Designing a minibinder against a DUF4873 protein

The target was a DUF4873 domain-containing protein from Streptomonospora salina. Its site was a patch of beta strands carrying both acidic and basic side chains, together with an acidic stretch near the N-terminus and a loop presenting a valine and a tryptophan.

Target sequence: MSGMGDDEEEYHGPATVVAGGAEAAVEVHVSGHFDPLVGGYRWVGRISADPAVDAAYAAGDTAAVVRTPDGYAAEGKLTETNVWGGYRIVGTGTPPFAVPQVAPDD

The starting binder was a helical protein of 94 residues: SIKEEIEEALEEFMDEVEKYFPGKKKKVKKFKKTAKEKRKYLFENVSDKLLKLFLKYVKKIHKNLKKQADRGISFKEVYWDLEEAFKKVIKEAN

Predicted structure:
């Protein structure tokens, strides 16, 4: 694995996160790759600090939907806070942004 | 000096990155090069007060890397942490 031909798809920009029934406008950085063991995508990201996400996480509502521009969305799990006061999120399946070989074909 | 402390802290951080991502030598080499270029920019454009803030961020992301290595932190996430540290300091300078 040389790493230079390793084309992990990512999105960095505005998003809406829904957690614990609350909707928050945040900044996200999300990256995904195809995992042959799962037979699908696996994705990880971070969500900027937001009081509504804090409240949901503190209440144990770790399921979160990330929505990015152009109608993309995916559910992930808030796993922990990050060093910047926001959250780490992980998910499986199609990530919440355009992936040229999977999403546009549909 | 604060600049020497930053150089040492970045070197220690990059050594840790190399330790946890041995299969990504090419990516780590590029990461080190990019970090060195951005560090030079900070040294030329950012006050000592903000350089002290940057040093704190580098130590914080290094501590987080050690904490998260057993929990499956990816190289991409580590790259994002340093990128964010630079971004926050540059934003404060502007």
């Amino acid at each position: 694995m040389s790493g230079m031909g390793d084309d992990e798809e990512e999105y960095h920009g505005p998003a809406t996160v829904v957690a614990g029934g609350a909707e928050a406008a945040v900044e996200v950085h999300v990256s995904g790759h195809f995992d042959p063991l799962v037979g699908g995508y696996r994705w990880v990201g971070r969500i900027s600090a937001d009081p509504a996400v804090d409240a949901a996480y503190a209440a144990g509502d770790t399921a979160a939907v990330v929505r990015t521009p152009d109608g993309y969305a995916a559910e992930g799990k808030l796993t922990e806070t990050n060093v910047w006061g926001g959250y780490r999120i992980v998910g499986t399946g199609t990530p919440p942004f355009a992936v040229p070989q999977v999403a546009p074909d549909d | 000096s604060i600049k020497e402390e930053i150089e040492e802290a970045l070197e220690e951080f990059m050594d840790e990155v190399e330790k946890y991502f041995p299969g990504k030598k090419k990516k780590v080499k590029k990461f080190k090069k990019t970090a060195k270029e951005k560090r030079k920019y900070l040294f030329e454009n950012v006050s000592d007060k903000l350089l002290k803030l940057f040093l704190k961020y580098v130590k914080k992301i290094h501590k987080n890397l050690k904490k998260q290595a057993d929990r499956g932190i990816s190289f991409k996430e580590v790259y994002w942490d340093l990128e964010e540290a630079f971004k926050k300091v540059i934003k404060e300078a502007n």

Every structure and outcome here came from computation, and none was measured in an assay.

In the starting model, helix 4 of the binder lay across the strands. Its W80 rested on target H29, V30, S31, G45 and R46, while its K76, E77 and D81 formed salt bridges with target E10, R88 and R46, respectively. Helices 3 and 4 together cradled target W84. Substitutions always refer to the binder, and each variant was compared with the parent sequence, meaning the best design up to that point.

The first variant, V78I, changed a helix 4 valine that had no stable contact with the target. Against the parent sequence, it was predicted to tie on binding and was not kept. The isoleucine made no stable contact either, so the extra methyl group probably had nothing to offer the interface.

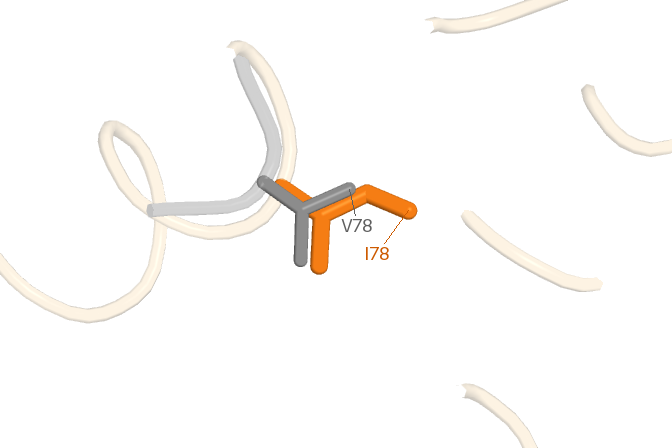
V78I is shown with the old side chain in gray and the new in orange, with no target residue (blue in other close-ups) near enough to draw. Here and below, any dashes link polar atoms that lie close in one sampled model; only those that persist from model to model count as bonds in the text.

K26R+K60S+A85S changed a lysine away from the interface, a helix 3 lysine that lay against target V83 and hydrogen-bonded to its backbone, and an alanine against target W84. With these substitutions, modelled engagement was impaired. The serines only grazed those partners, and the binder lost the K27 salt bridge to target D6 and the D81 hydrogen bond to target W84. A looser hold on the tryptophan loop was a plausible cause, though no substitution could be singled out.

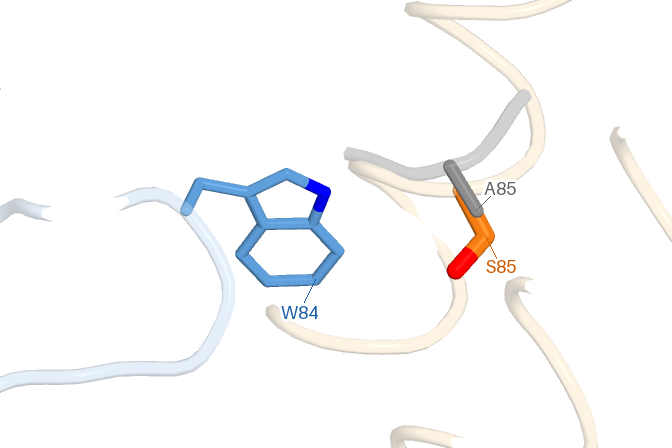
A85S is shown beside target W84.

K27Q neutralized a helix 2 lysine that formed a salt bridge with target D6. According to the model, it likely had no effect on binding. The glutamine hardly reached the aspartate, suggesting that this ion pair was worth little, as is common for charges exposed to water.

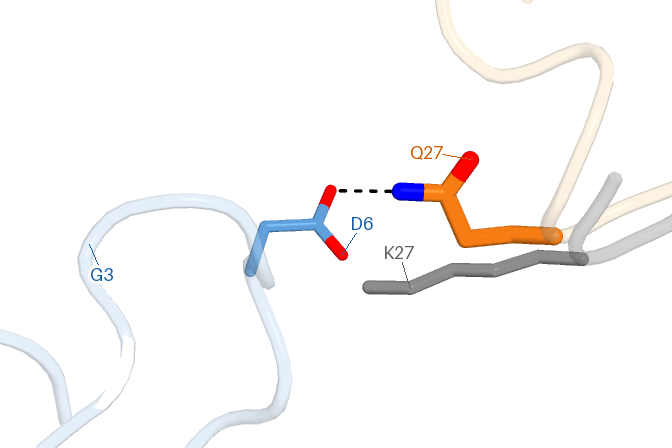
K27Q is shown with target G3 and D6.

In K24L+Q68I+S74D+E77Q, the original K24 and S74 brushed target D6 and V44, Q68 hydrogen-bonded to target E80, and E77 lay against target V44 while pairing with target R88. The variant was predicted to lose to the parent sequence on binding. L24 and I68 made no lasting contacts, and K27 lost its salt bridge. D74 settled against target V44, while Q77 hydrogen-bonded to the backbone of target G45 and stayed against target R88. Losing the charge pairing with that arginine may have contributed.

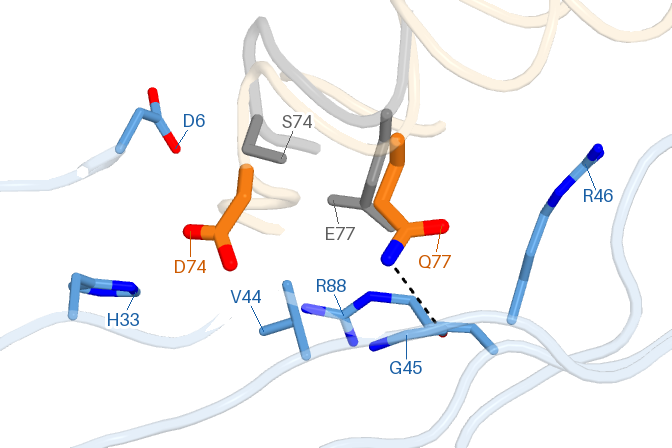
E77Q and S74D are shown with target D6, H33, V44, G45, R46 and R88.

W80V replaced the binder tryptophan that covered the strands and hydrogen-bonded to target E10 and H29. Predicted engagement was severely impaired, and the binder could no longer be placed reliably on the target. Valine has neither the broad face of an indole nor its hydrogen-bond donor, so the substitution probably removed a central anchor.

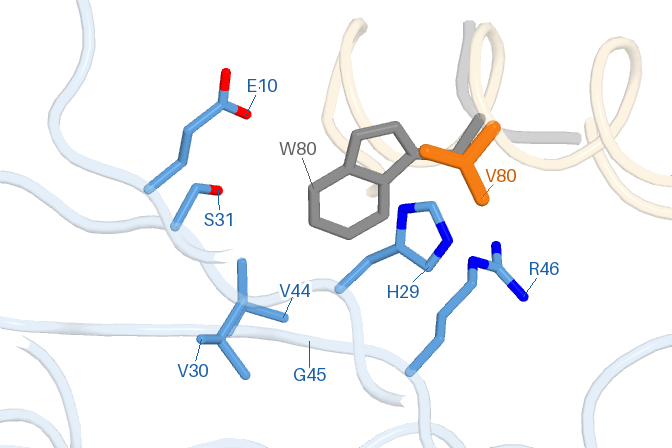
W80V is shown with target E10, H29, V30, S31, V44, G45 and R46.

E77H changed only the glutamate that sat against target V44 and paired with target R88. The model indicated greatly diminished binding. The histidine touched target G45 and R88 without a salt bridge. Binder K76 gained contact with target S31, but the hydrogen bonds from Q68 to target E80 and from W80 to target H29 disappeared. A bulky, largely neutral ring was apparently a poor substitute for a carboxylate beside the arginine.

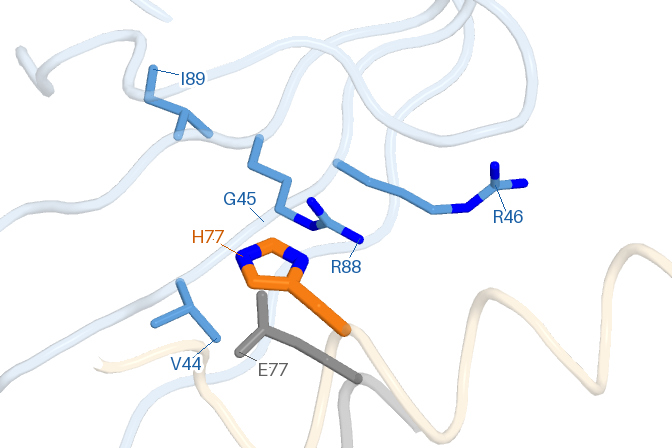
E77H is shown with target V44, G45, R46, R88 and I89.

K60L+Q68N+E84R altered residues that contacted target V83, E80 and W84, respectively. Against the parent sequence, it lost on predicted binding. N68 kept the hydrogen bond and R84 still lay against the tryptophan, but L60 only skimmed target V83 and could not bond to its backbone. That loss, or a new positive charge near target R46, could have been responsible.

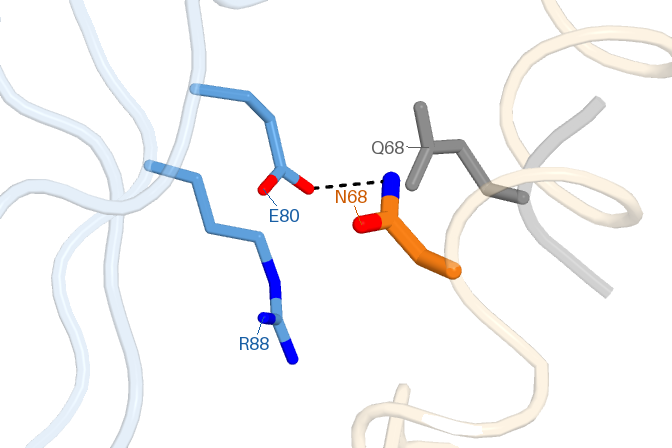
Q68N is shown with target E80 and R88.

Y57F removed the hydroxyl from a helix 3 tyrosine resting on target W84. Engagement was predicted to be preserved. Phenylalanine kept that packing, suggesting that the hydroxyl was dispensable. New contacts from binder F75 to target M4, and from binder W80 and E84 to target R46, brought no clear benefit.

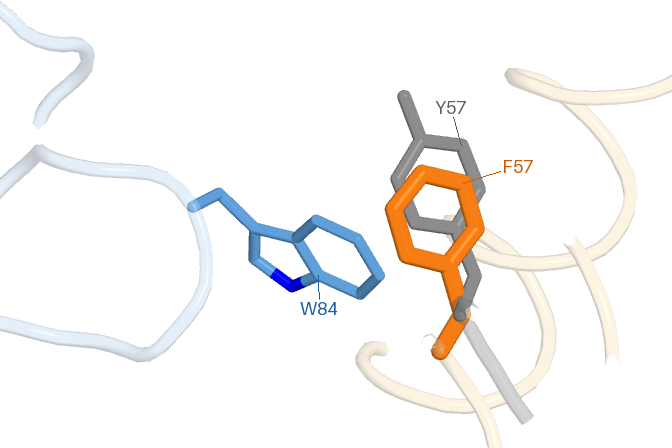
Y57F is shown beside target W84.

K24N changed a loop lysine at the fringe of target D6. The model suggested no effect on binding. The asparagine had no stable partner and binder K27 lost its salt bridge to that aspartate, again implying that this edge contributed little.

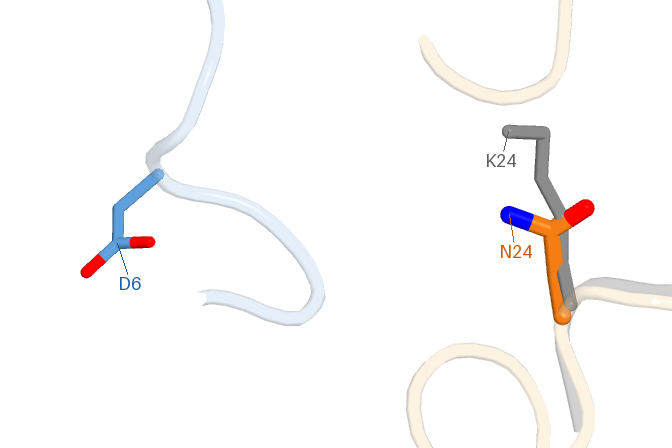
K24N is shown with target D6.

K27L+Y57I+D81N+E83R changed the lysine paired with target D6, the tyrosine on target W84, the aspartate linking target R46 and W84, and a glutamate grazing target H29. It was predicted to lose heavily on binding, and no trustworthy arrangement of the complex emerged. Removing acid and adding positive charge near target R46 may have hurt, as may losing the aromatic ring, but these effects could not be separated.

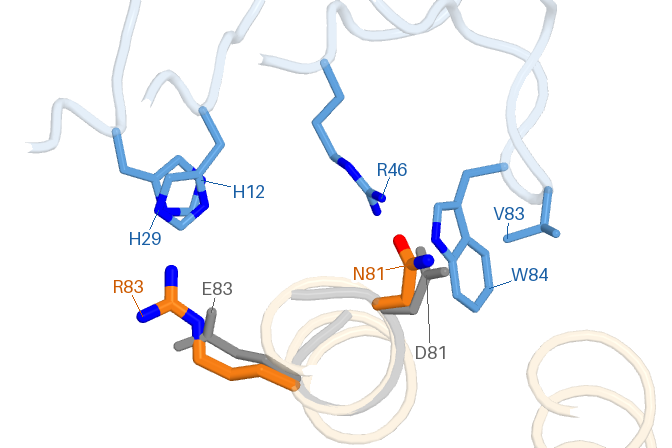
D81N and E83R are laid onto the earlier design's pose, with target H12, H29, R46, V83 and W84.

L50H+I73A+K88R, still made on the starting sequence, changed a leucine outside the interface, a loop isoleucine just reaching target R88, and a helix 4 lysine against target W84. Modelled engagement was enhanced, and this became the parent sequence. The binder's new R88 lay against target W84 and hydrogen-bonded to its backbone, while H50 and A73 added no contacts. Elsewhere, binder R71 met target E80 as Q68 let go of it, and binder W80 and E84 gained bonds to target R46. Arginine's flat, hydrogen-bonding guanidinium group may have suited the tryptophan loop, although its contribution was not isolated.

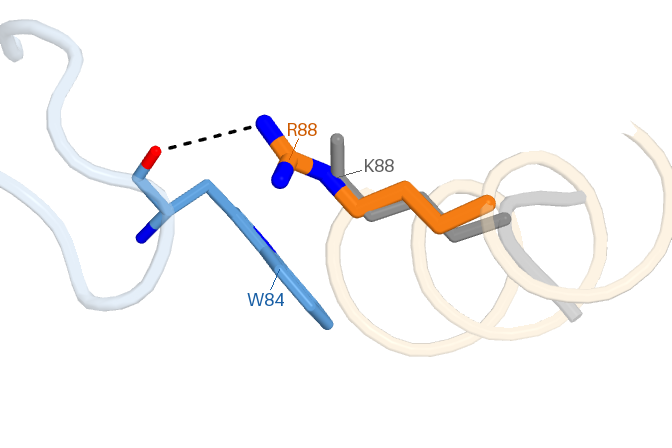
K88R is shown beside target W84.

Next came N64Y+Q68I+R71K+Y79E. N64 on helix 3 had touched target V83 and R71 had paired with target E80, while Q68 and Y79 had no steady partners. The model indicated enhanced binding, and all four substitutions were carried forward. The binder shifted, with Y64 spreading over target E80, T81, N82 and V83 and hydrogen-bonding to the threonine's backbone. I68 lay against target E80 and R88, K71 and G72 made backbone hydrogen bonds with that arginine, and E79 stayed clear. Broader coverage of this part of the sheet probably outweighed the bonds lost to target V83 and R46.

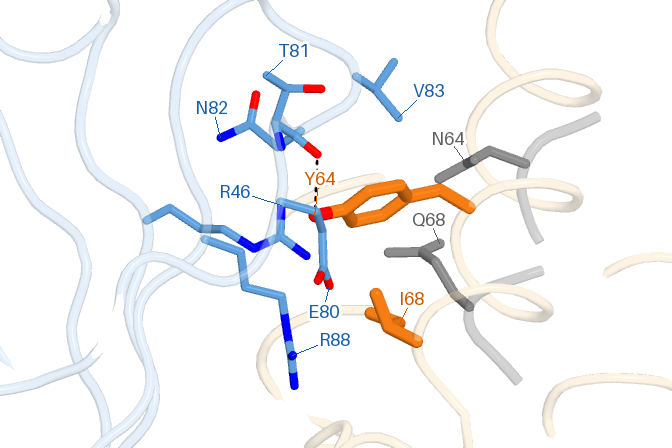
N64Y and Q68I are shown with target R46, E80, T81, N82, V83 and R88.

Y64H+S74D+E77N+E84H replaced that new tyrosine, a serine now hydrogen-bonded to target E8, the glutamate now pairing with target R46 and R88, and a glutamate against target W84. It was predicted to lose to the parent sequence on binding. The pose moved again, H64 retained only target V83, and N77 made just glancing contacts. A salt bridge from D74 to target R88 and a hydrogen bond from H84 to target R46 apparently could not make up for the lost packing and ion pairs.

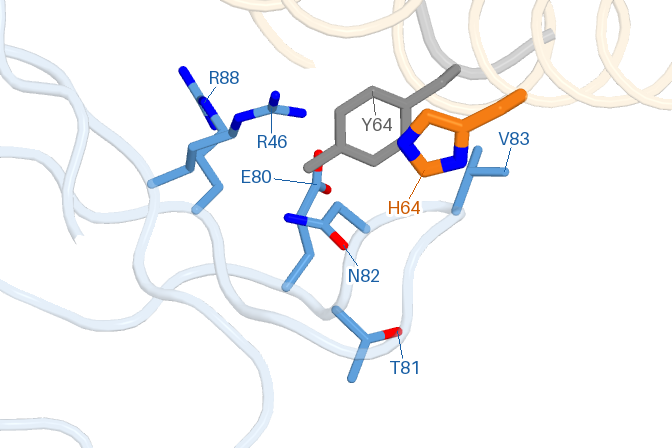
Y64H is shown with target R46, E80, T81, N82, V83 and R88.

Y57R+G72A+K76M+R88F changed two binder residues lying on target W84, the glycine bonded to target R88, and the lysine that touched target E8 and S31 and paired with target E10. Computed engagement was badly impaired. R57 and A72 kept their contacts, but M76 lost the salt bridge and F88 had no stable partner. Binder D81 and A85 also lost interactions with target W84, so the damage probably involved both the acidic patch and the tryptophan cradle.

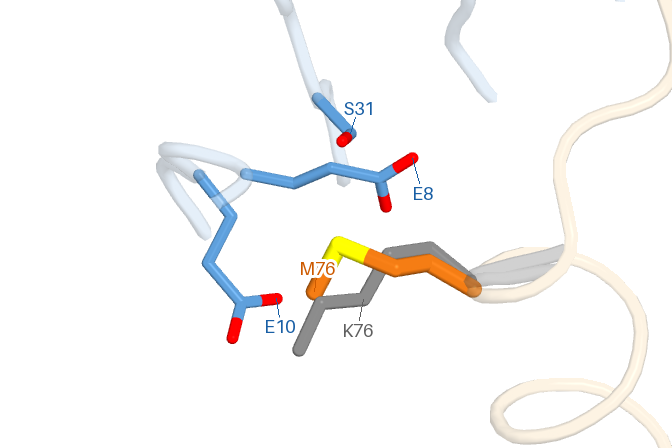
K76M is shown with target E8, E10 and S31.

K67L replaced a helix 3 lysine lying against target E80. By the model's account, it likely left binding unchanged. The leucine scarcely met the glutamate and binder I61 lost touch with target V83, so neither contact seemed important.

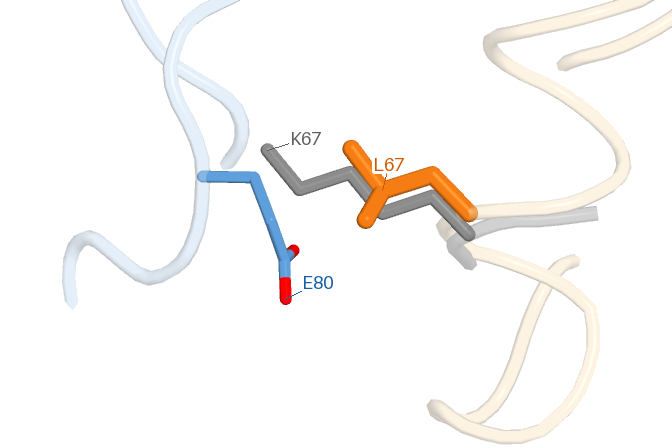
K67L is shown beside target E80.

K24L+K60F+W80T changed a lysine now paired with target D6, the lysine against target V83, and the tryptophan covering the strands. Against the parent sequence, it lost by a wide margin on predicted binding. L24 had no partner, F60 stayed on target V83, and T80 merely brushed target H29. Given the result for W80V alone, loss of the indole was the likeliest cause.

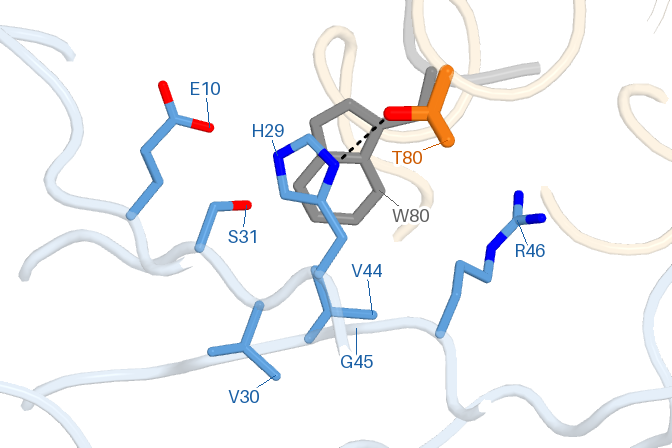
W80T is shown with target E10, H29, V30, S31, V44, G45 and R46.

K24R exchanged the lysine paired with target D6 for another basic residue. Modelled engagement was preserved, and the parent sequence stayed as it was. The arginine paired with target E8 instead, apparently trading one peripheral salt bridge for an equivalent one.

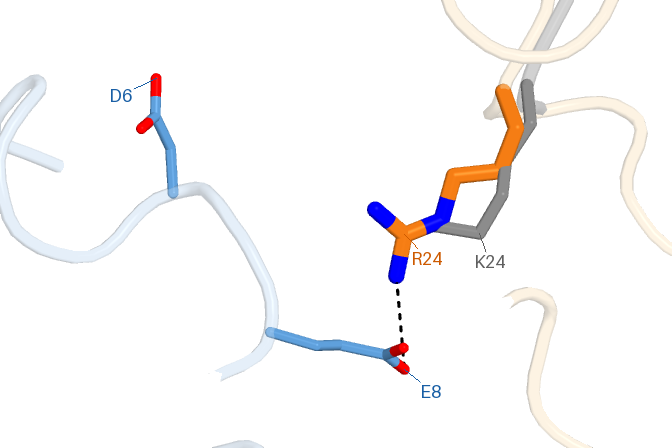
K24R is shown with target D6 and E8.

K60G removed a helix 3 side chain that still touched target V83 but no longer bonded to its backbone. The model indicated enhanced binding, and the substitution was kept. The glycine hardly met the valine, binder I61 also lost it, and Y64 let go of target T81. Meanwhile, binder K71 gained a salt bridge with target E80, and binder W80 and E84 gained a backbone hydrogen bond and packing, respectively, with target R46. Removing bulk may have let the helices settle differently, but glycine usually destabilizes a helix, and the contacts did not clearly explain the gain.

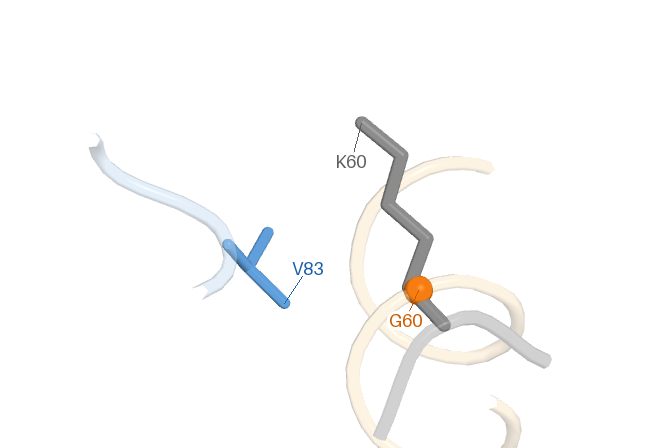
K60G is shown beside target V83.

K67Q+I68A+E77Q+R88L changed the lysine against target E80, the isoleucine against target E80 and R88, the glutamate paired with target R88, and the binder arginine on target W84. Predicted engagement was severely impaired, with no reliable placement of the binder. Stripping both packing and charge pairing from around target R88 was a plausible cause, though the individual effects remained unknown.

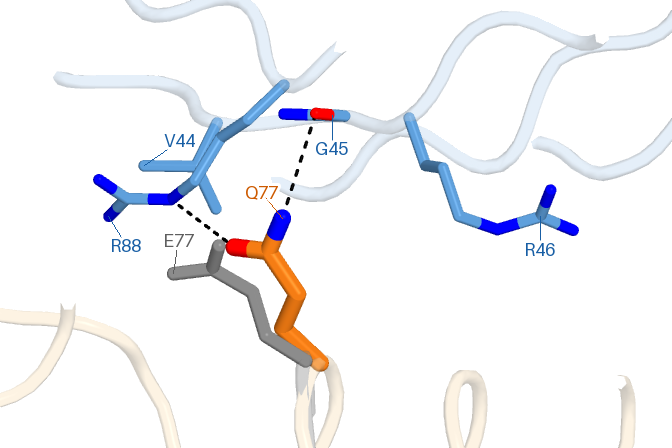
E77Q is shown with target V44, G45, R46 and R88.

The best design was therefore the K60G variant, carrying L50H+K60G+N64Y+Q68I+R71K+I73A+Y79E+K88R relative to the start. It was predicted to bind far better than the starting sequence, with a confidently modelled interface.

Final sequence: SIKEEIEEALEEFMDEVEKYFPGKKKKVKKFKKTAKEKRKYLFENVSDKHLKLFLKYVKGIHKYLKKIADKGASFKEVEWDLEEAFKRVIKEAN

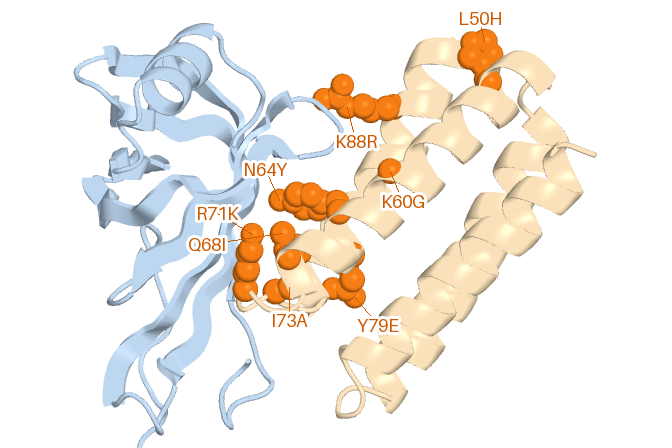
The whole final complex is shown with the target in pale blue, the binder in pale orange, and side chains that differ from the start as orange spheres.

The predictions favored a binder built around helix 4, with tryptophan at position 80 covering the strands and glutamate at 77 facing target R88. These had the firmest support, since a single substitution at either was very costly and every variant that altered them fared worse. Lysine at 76 for target E10 and aspartate at 81 for target R46 completed the charge pattern, although they were changed only in combinations.

Around target W84, the favored designs had an aromatic ring at binder position 57, isoleucine at 61, alanine at 85 and arginine at 88. Near target E80, they had tyrosine at 64, isoleucine at 68 and lysine at 71, which were supported as a group. Once that group was present, glycine was preferred to lysine at 60. Single substitutions at 24, 27, 67 and 78 made little difference. The predictions argued most strongly against shrinking the binder's tryptophan and, with less certainty about each residue, against neutralizing the charges around it or disrupting the cradle for the target's tryptophan.